# Antibody Fv design against a bacterial DUF3303 domain-containing protein

Target, a bacterial DUF3303 domain-containing protein: MRFITTFKKTKECSFGSWLKLVDDLKPHMQKNGLKLIVATETEDGTRIYDIAEAETMEGITAFMSDPEVIRMRQEAGVDTDSQEVVSAVSEYHIFQN

Starting Fv, with heavy (HC) and light (LC) chains each numbered sequentially: VH: QVQLQQSGPRLVRPSQTLSLTCAISGDYIYVFGISWSWIRQSPSRGLEWLGRTGRKRGWKNDYAVSVKSRITVNPDTSRNQFTLQLNSVTPEDTALYYCARLFQFLPDRISYFDYWGQGTLVTVSS VL: QSALTQPASVSGSPGQSITISCTGTSSDIGRYNAVSWYQQHPDKAPKVLLYEVSQRLSGVSSRFSGSKSGNTASLTISGLQAEDQADYHCSSYASGNTWVFGGGTKLTVL

Co-folded model of the target and the binder:
């Protein structure tokens, strides 16, 4: 299953810092059958949009409700209460122009 | 593992307030895509959704029309629990009460009750 | 009395297939693809089997399948087993940010 998701973060949480958070979260994502496909940041630095892939819905809930994941995201400057699903999606493509 | 543990009185007199508590372990009460519900079951009506908590942003508390004037569902983040208060009860409120986690990643598509408390049989009688 | 209508009981023999219907309105099943199905054994809380009409939860047997046409959703259990004897409940998201349940169906395995 794939979803376009979005959330807010502080401007002090740079895109590079957020990418480091994602790397630190990899064990938690792998345990729960999750991976990120692509991410982008809004021009004002306050919001991320990403495409995430999940093996199961149970994996999504386990990851998002894990107190350690919540703590790690909040400490990095992510506003975990702002998390939204924009859409469920089927296909994606990355152009190498 | 998520577990829901219920507590509260099992006998309530007519016109009083029914109060139940649901303690959450293995989960945090404010999590994306999650809300917390009360559901009751009786032989005459089967399962009946009563209401849910919302998050502070993006959602609000929602209640079934049948009980909306009498019900309050309150979160308690400091104790990682939530409560049901049902005012002015009558014998028709006699039922087995469950708390349940509502997974609602996309409420009008992907929503279901995946973890349930053990149930509390509440009798309303004189 | 329930918002969704289910048959009170159904029965089948081991190895057969049975179908349980769940009929709602244009304000719930007819509008949204948000039907879920629950199995309840005696003295136990319900356990979710399916969501989004036809999607199985992890660990749920492929013998359980779901479908929907108009205002009616269906749960089909193939290869019926003694352990399938239970009550079955349907639920749907409904207009006004609410959830509704069916009255329940008692499945007897003969």
């Amino acid at each position: 299953m794939r979803f376009i998701t979005t959330f807010k973060k502080t401007k002090e949480c740079s895109f590079g810092s957020w990418l480091k958070l994602v790397d630190d979260l990899k064990p938690h994502m792998q345990k729960n059958g999750l991976k990120l496909i692509v991410a982008t940041e809004t021009e004002d630095g306050t919001r991320i949009y990403d495409i995430a892939e999940a093996e199961t819905m149970e994996g999504i809930t386990a990851f998002m409700s894990d107190p350690e994941v919540i703590r790690m995201r909040q400490e990095a400057g992510v506003d975990t209460d702002s998390q939204e699903v924009v859409s469920a999606v089927s296909e994606y493509h990355i152009f190498q122009n | 593992q998520v577990q829901l543990q219920q507590s509260g009185p099992r006998l309530v007199r007519p016109s009083q307030t029914l109060s139940l508590t649901c303690a959450i372990s293995g989960d945090y009460i404010y999590v994306f895509g999650i809300s917390w519900s009360w559901i009751r079951q009786s032989p005459s009506r089967g399962l009946e959704w009563l209401g849910r908590t919302g998050r502070k942003r993006g959602w609000k508390n929602d209640y079934a029309v049948s009980v909306k004037s009498r019900i309050t569902v309150n979160p308690d983040t400091s104790r990682n629990q939530f409560t049901l208060q049902l005012n002015s009860v009558t014998p028709e409120d006699t039922a087995l009460y469950y708390c349940a986690r509502l997974f609602q990643f996309l409420p009008d598509r992907i929503s279901y009750f995946d973890y349930w408390g053990q149930g509390t049989l509440v009798t309303v009688s004189s | 009395q329930s918002a969704l209508t289910q048959p009170a009981s159904v029965s089948g023999s081991p190895g057969q297939s049975i179908t349980i219907s769940c009929t709602g309105t244009s304000s719930d099943i007819g509008r949204y693809n948000a039907v879920s199905w629950y199995q309840q054994h005696p003295d136990k809380a319900p356990k979710v089997l399916l969501y989004e009409v036809s999607q199985r939860l992890s660990g749920v047997s492929s013998r359980f399948s779901g479908s929907k046409s108009g205002n009616t959703a269906s749960l089909t259990i193939s290869g019926l087993q003694a352990e399938d004897q239970a009550d079955y409940h349907c639920s749907s998201y409904a207009s006004g940010n609410t959830w509704v349940f069916g009255g329940g169906t008692k499945l007897t395995v003969l």

All structures and outcomes described here are computed predictions, and none has been measured in an experiment.

## 1. HC F32S+R101S

Combining F32S in CDR-H1 with R101S in CDR-H3 gives a mutant that scores below the starting design. Both replacements swap a large side chain, one aromatic and one charged, for a small polar serine. Neither design can be placed reliably on the target, so contacts cannot explain the difference.

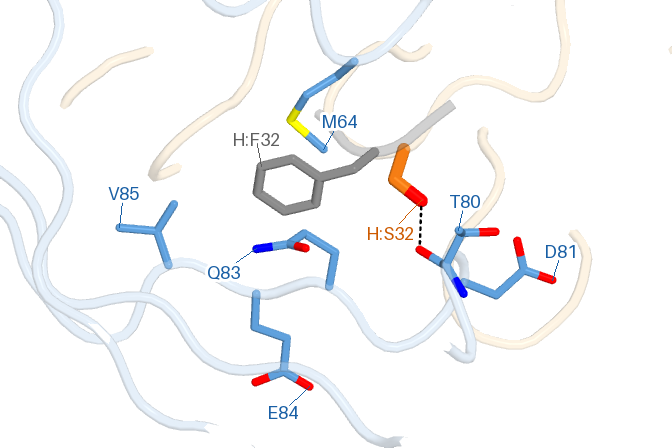
HC F32S near target Met64, Gln83, Glu84 and Val85, with the old side chain in gray, the new one in orange and target residues in blue. Only one of the repeated predictions is pictured each time, with dashes for its possible hydrogen bonds; the discussion ignores those that don't recur across predictions.

## 2. HC G33P+W36R

With G33P+W36R, both in CDR-H1, the modelled interaction gets stronger than in the starting design. The Fv now adopts a defined pose, with HC Pro33 resting against Ile60 and Met64 on a target helix. HC Arg36 makes no consistent target contact.

Proline adds a nonpolar ring and restricts a backbone that glycine leaves flexible, which may suit this hydrophobic surface, but its effect is not separated from that of W36R. Both replacements are carried forward.

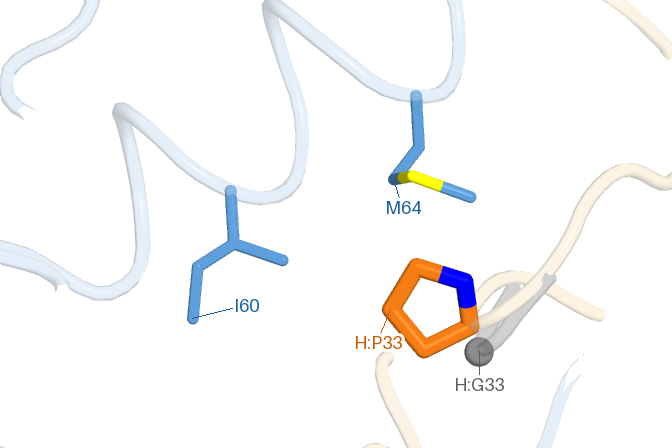
HC G33P beside target Ile60 and Met64.

## 3. HC V31T+F32Q

Predicted affinity is lower for the CDR-H1 mutant V31T+F32Q than for the best design so far. HC Val31 lies against target Met64, Ser65 and Ile70, whereas threonine keeps only Ser65. HC Phe32 covers target Met64, Gln83, Glu84 and Val85, and glutamine trades this for a hydrogen bond to the backbone of target Asp81.

Elsewhere, HC Tyr28 leaves target Ile70, HC Pro33 leaves target Ile60, and LC Ser58 loses its hydrogen bond to target Glu58. The new polar bond apparently does not repay the lost packing.

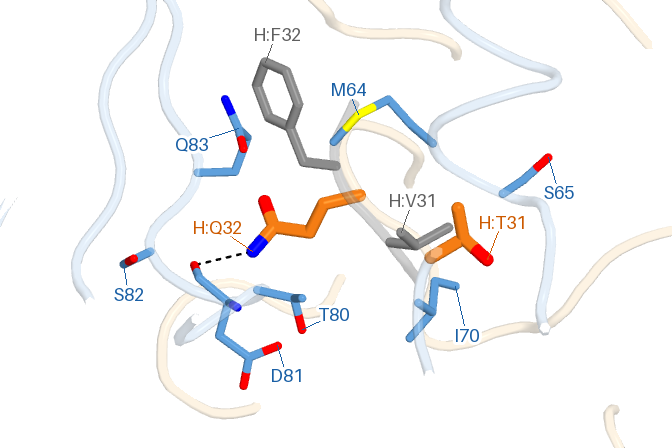
HC V31T+F32Q with target Met64, Ser65, Ile70, Asp81 and Gln83.

## 4. HC F105K + LC L57N

HC F105K in CDR-H3, together with LC L57N in CDR-L2, is predicted to be strongly deleterious. Beforehand, HC Phe105 nestles among target Phe3, Ile60 and Val85, while LC Leu57 only grazes target Glu58. The mutant has no reliable binding pose. Burying a charged lysine in that nonpolar patch is a plausible cause, although the LC replacement may contribute.

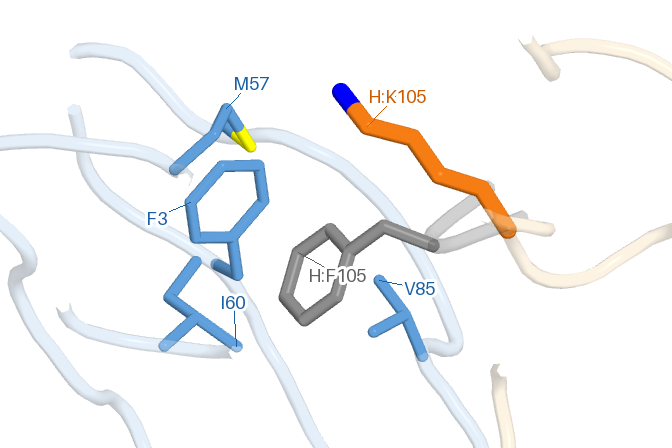
HC F105K, laid onto the earlier design's pose, with target Phe3, Met57, Ile60 and Val85.

## 5. HC L106V + LC Y51L

The pairing of HC L106V in CDR-H3 with LC Y51L in the framework scores far below the best design so far. HC Leu106 originally contacts target Val85, and LC Tyr51 leans on target Met57. After the change, the Fv's placement becomes uncertain. Both new side chains are hydrophobic but smaller, suggesting that reach or shape matters at one or both sites.

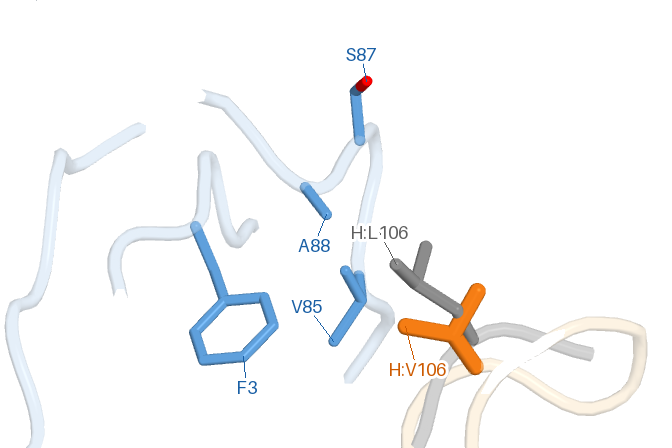
HC L106V near target Phe3, Val85, Ser87 and Ala88.

## 6. HC R55K

R55K in CDR-H2 is predicted to be neutral and is not carried forward. HC Arg55 lies against target Asp81 and forms a salt bridge with it, whereas lysine only brushes target Asp81, Gln83 and Glu84. Its neighbors appear to compensate: HC Lys56 comes against target Asp81, and HC Arg57 gains salt bridges to target Asp79 and Asp81. This acidic patch seems able to use alternative basic partners from the loop.

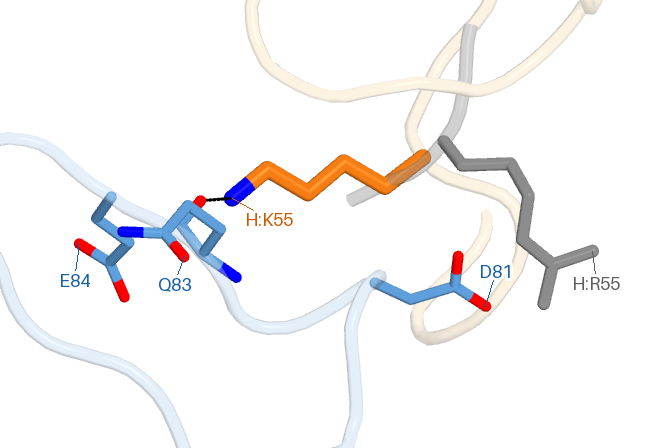
HC R55K with target Asp81, Gln83 and Glu84.

## 7. LC Y51D

The framework replacement Y51D makes the modelled interaction weaker. LC Tyr51 sits against target Met57, and with aspartate in its place no dependable pose emerges. An aromatic ring offers methionine a broad surface that a short, charged side chain cannot supply. Since this replacement stands alone, it indicates that a position outside the CDRs matters to the predicted complex.

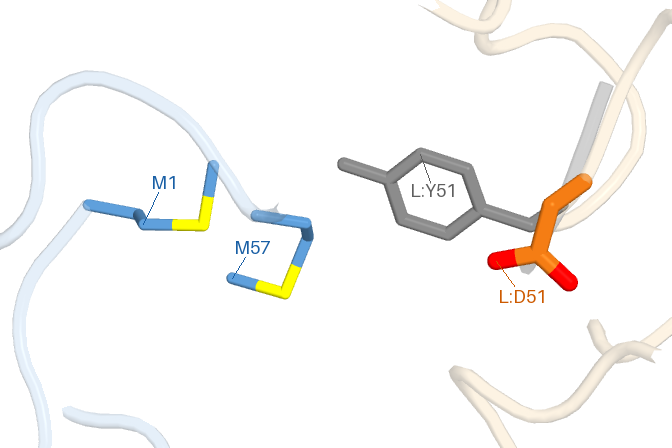
LC Y51D near target Met1 and Met57.

## 8. HC R101T

On its own, R101T in CDR-H3 is computed to be unfavorable. HC Arg101 has only a glancing contact with target Thr61, and threonine has no persistent contact at all. HC Tyr28 also loses its packing against target Pro67. The small direct loss hardly explains the result, so the arginine may help by positioning the surrounding loops.

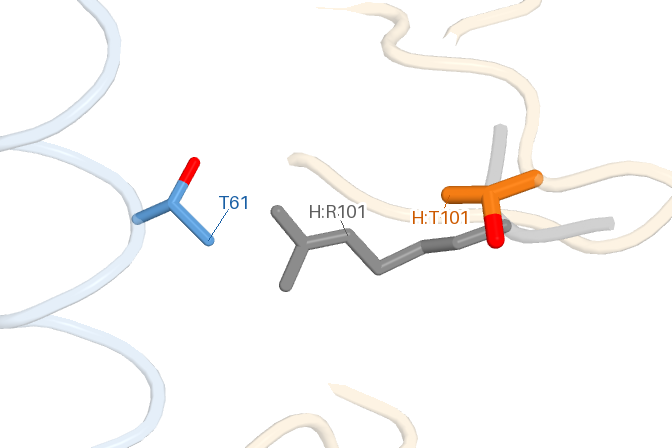
HC R101T beside target Thr61.

## 9. HC I34T+F103N

Predicted affinity is higher with I34T in CDR-H1 and F103N in CDR-H3, and both are carried forward. Each position actually gives up contact. HC Ile34 rests on target Thr61, but threonine has no steady partner. HC Phe103 presses against target Met57, but asparagine only skims target Met57 and Thr61.

Other residues take over: HC Pro33 shifts from target Ile60 to Thr61, HC Tyr112 meets target Met57, and LC Leu57 settles against target Glu58. HC Arg55 loses its packing and salt bridge with target Asp81. Reduced bulk may let the loops sit better on the helix, though neither replacement can be credited alone.

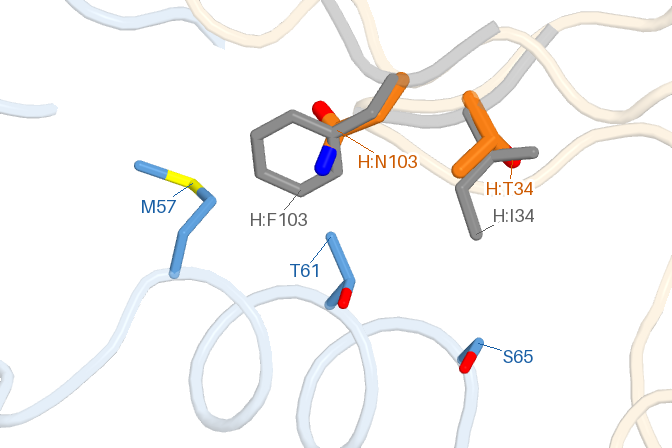
HC I34T+F103N with target Met57, Thr61 and Ser65.

## 10. HC F32Y+I110V

F32Y in CDR-H1 plus I110V in CDR-H3 scores below the new best design so far. HC Tyr32 retains phenylalanine's contacts with target Met64, Gln83 and Glu84 but loses Val85. Shortening HC Ile110 preserves its contact with target Met57 and removes the one with Phe3. HC Asn103 gains a hydrogen bond to target Thr61, which seems insufficient to offset the lost hydrophobic contact with the target's strands.

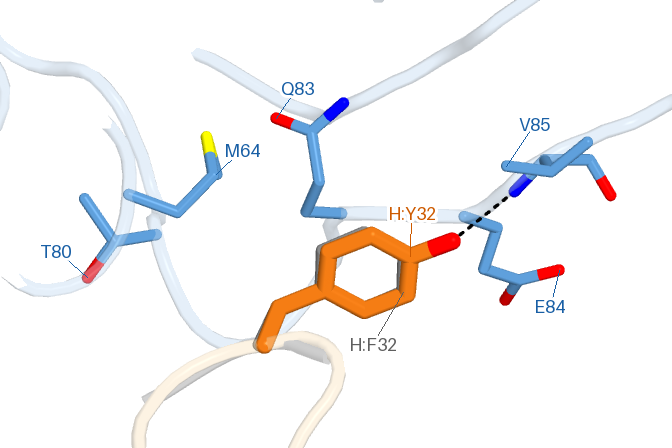
HC F32Y among target Met64, Gln83, Glu84 and Val85.

## 11. HC P33A

The modelled interaction gets weaker with P33A in CDR-H1. HC Pro33 fits against target Thr61, while alanine makes no lasting contact. HC Val31 also loses target Ile70, and HC Tyr112 loses target Met57. This single replacement supports a role for proline itself, probably through both its own packing and the loop shape it imposes.

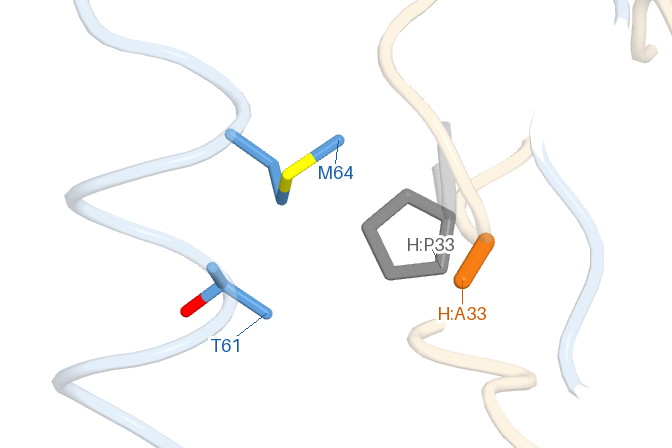
HC P33A with target Thr61 and Met64.

## 12. HC G26A+R101E

G26A in CDR-H1 combined with R101E in CDR-H3 is predicted to be deleterious. HC Gly26 lightly touches target Ser65, as HC Arg101 does target Thr61 and Ser65, and neither new residue holds a steady contact. Such marginal losses explain little. Reversing a charge against an acidic target may be costly, as may restricting the glycine backbone, but this mutant cannot distinguish the two.

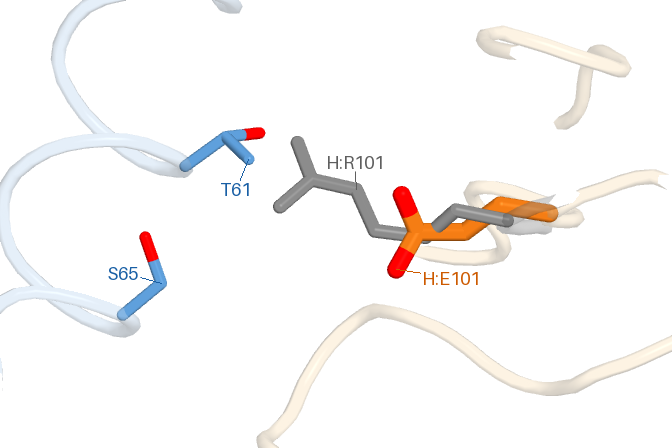
HC R101E near target Thr61 and Ser65.

## 13. HC F32M+R57Y

With F32M in CDR-H1 and R57Y in CDR-H2, predicted affinity is lower. The close fit of HC Phe32 against target Met64, Gln83, Glu84 and Val85 gives way to faint contact with Met64, Thr80 and Gln83. HC Arg57 has a backbone hydrogen bond with target Asp81, whereas tyrosine bonds to target Glu84.

HC Arg55 regains its salt bridge to target Asp81, but HC Pro33 leaves target Thr61 and HC Tyr112 leaves target Met57. Flexible methionine may be a poor substitute for a flat ring, though R57Y could share responsibility.

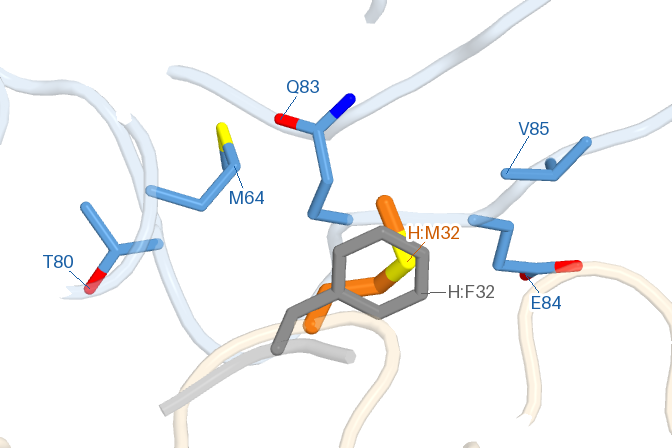
HC F32M with target Met64, Thr80, Gln83, Glu84 and Val85.

## 14. HC F32T+R101K

The mutant F32T+R101K, which alters CDR-H1 and CDR-H3, is computed to be highly unfavorable. Before the change, HC Phe32 spans target Met64 and Gln83 to Val85, and HC Arg101 brushes target Thr61 and Ser65. Afterward, the Fv has no well-defined placement. Lysine preserves the positive charge, making the missing ring a tempting explanation, but arginine's particular shape may matter too.

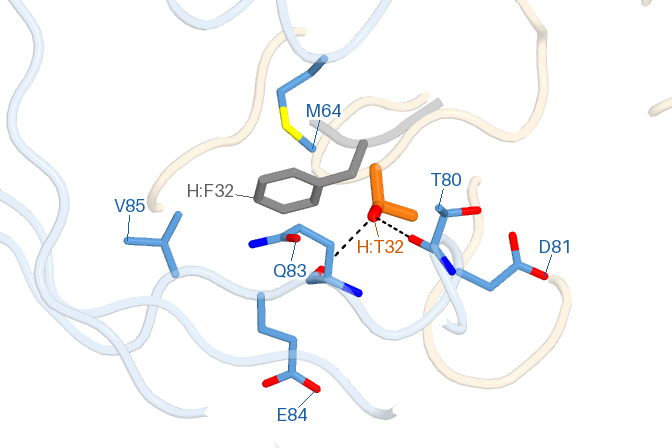
HC F32T near target Met64, Asp81, Gln83, Glu84 and Val85.

## 15. HC W59E

W59E in CDR-H2 scores above the best design so far and is carried forward. Neither HC Trp59 nor the glutamate replacing it is in steady contact with the target, so contacts do not explain the gain. An indirect effect on the loop's conformation is one possibility.

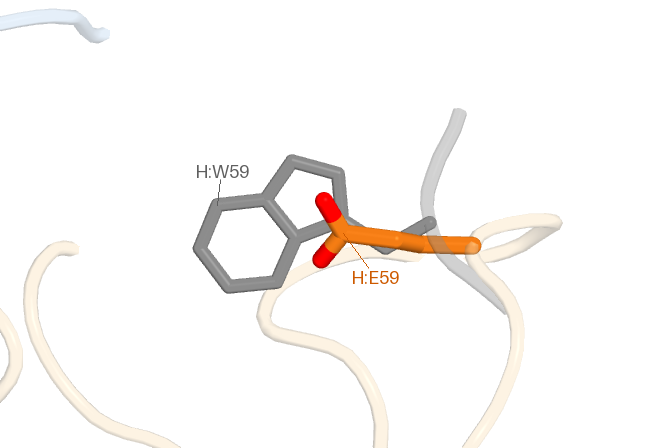
HC W59E, with no target residue close enough to be drawn.

## 16. HC F105Y+L106V

F105Y+L106V in CDR-H3 weakens the modelled interaction. The partners of both positions are unchanged: HC Tyr105 meets target Phe3, Met57, Ile60 and Val85, and HC Val106 still reaches target Val85. The losses appear in CDR-H1, where HC Val31 leaves target Met64 and HC Phe32 leaves target Val85. The added hydroxyl, the shorter branched side chain or both may shift the Fv enough to loosen the neighboring loop.

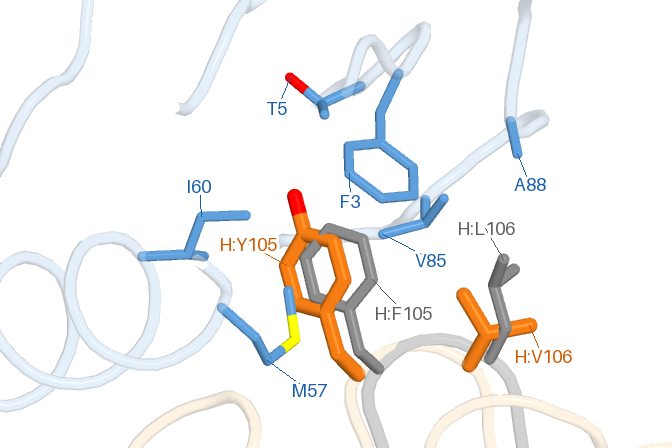
HC F105Y+L106V with target Phe3, Met57, Ile60 and Val85.

## The final design

The overall best is mutant 15, carrying HC G33P+I34T+W36R+W59E+F103N with an unchanged LC. It scores far above the starting design, and its interface is predicted with moderate confidence.

Final sequences: VH: QVQLQQSGPRLVRPSQTLSLTCAISGDYIYVFPTSRSWIRQSPSRGLEWLGRTGRKRGEKNDYAVSVKSRITVNPDTSRNQFTLQLNSVTPEDTALYYCARLNQFLPDRISYFDYWGQGTLVTVSS VL: QSALTQPASVSGSPGQSITISCTGTSSDIGRYNAVSWYQQHPDKAPKVLLYEVSQRLSGVSSRFSGSKSGNTASLTISGLQAEDQADYHCSSYASGNTWVFGGGTKLTVL

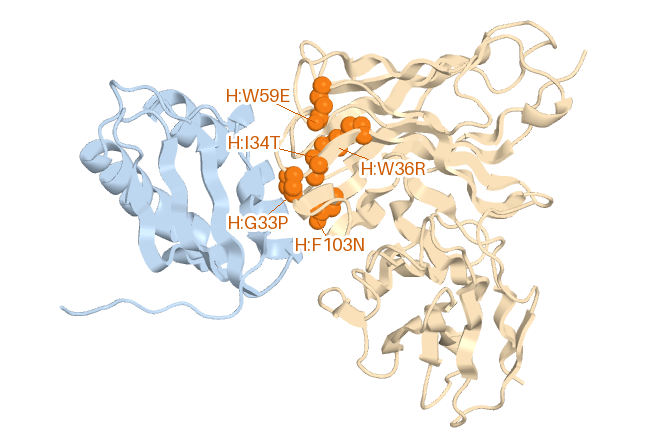
The whole final complex, with the target in pale blue, the binder in pale orange and side chains that differ from the start as orange spheres.

## What this target wants from a binder

The predictions favor closely fitted nonpolar side chains across the target's helices and strands. HC Phe105 occupies the patch formed by target Phe3, Met57, Ile60 and Val85, while HC Phe32 bridges target Met64 and Gln83 to Val85. Phenylalanine appears preferable at both positions, although every alternative comes paired with another replacement.

Around them, aliphatic HC Val31 covers target Met64 and Ile70, HC Leu106 meets target Val85, and HC Ile110 meets target Met57. Aromatic HC Tyr28 lies on target Pro67 and Ile70. Single replacements support keeping rigid HC Pro33 against target Thr61, aromatic LC Tyr51 against target Met57, and long, basic HC Arg101, which hydrogen-bonds to target Ser65 in the final model.

At the acidic sites, HC Arg57 forms a salt bridge with target Asp81, while LC Leu57 and Ser58 engage target Glu58 through packing and a backbone hydrogen bond, respectively.

The predictions also favor smaller polar residues at HC 34 and 103 as a pair, and glutamate at HC 59. They argue against shrinking the main hydrophobic side chains, making them polar or charged, or trading their packing for a hydrogen bond.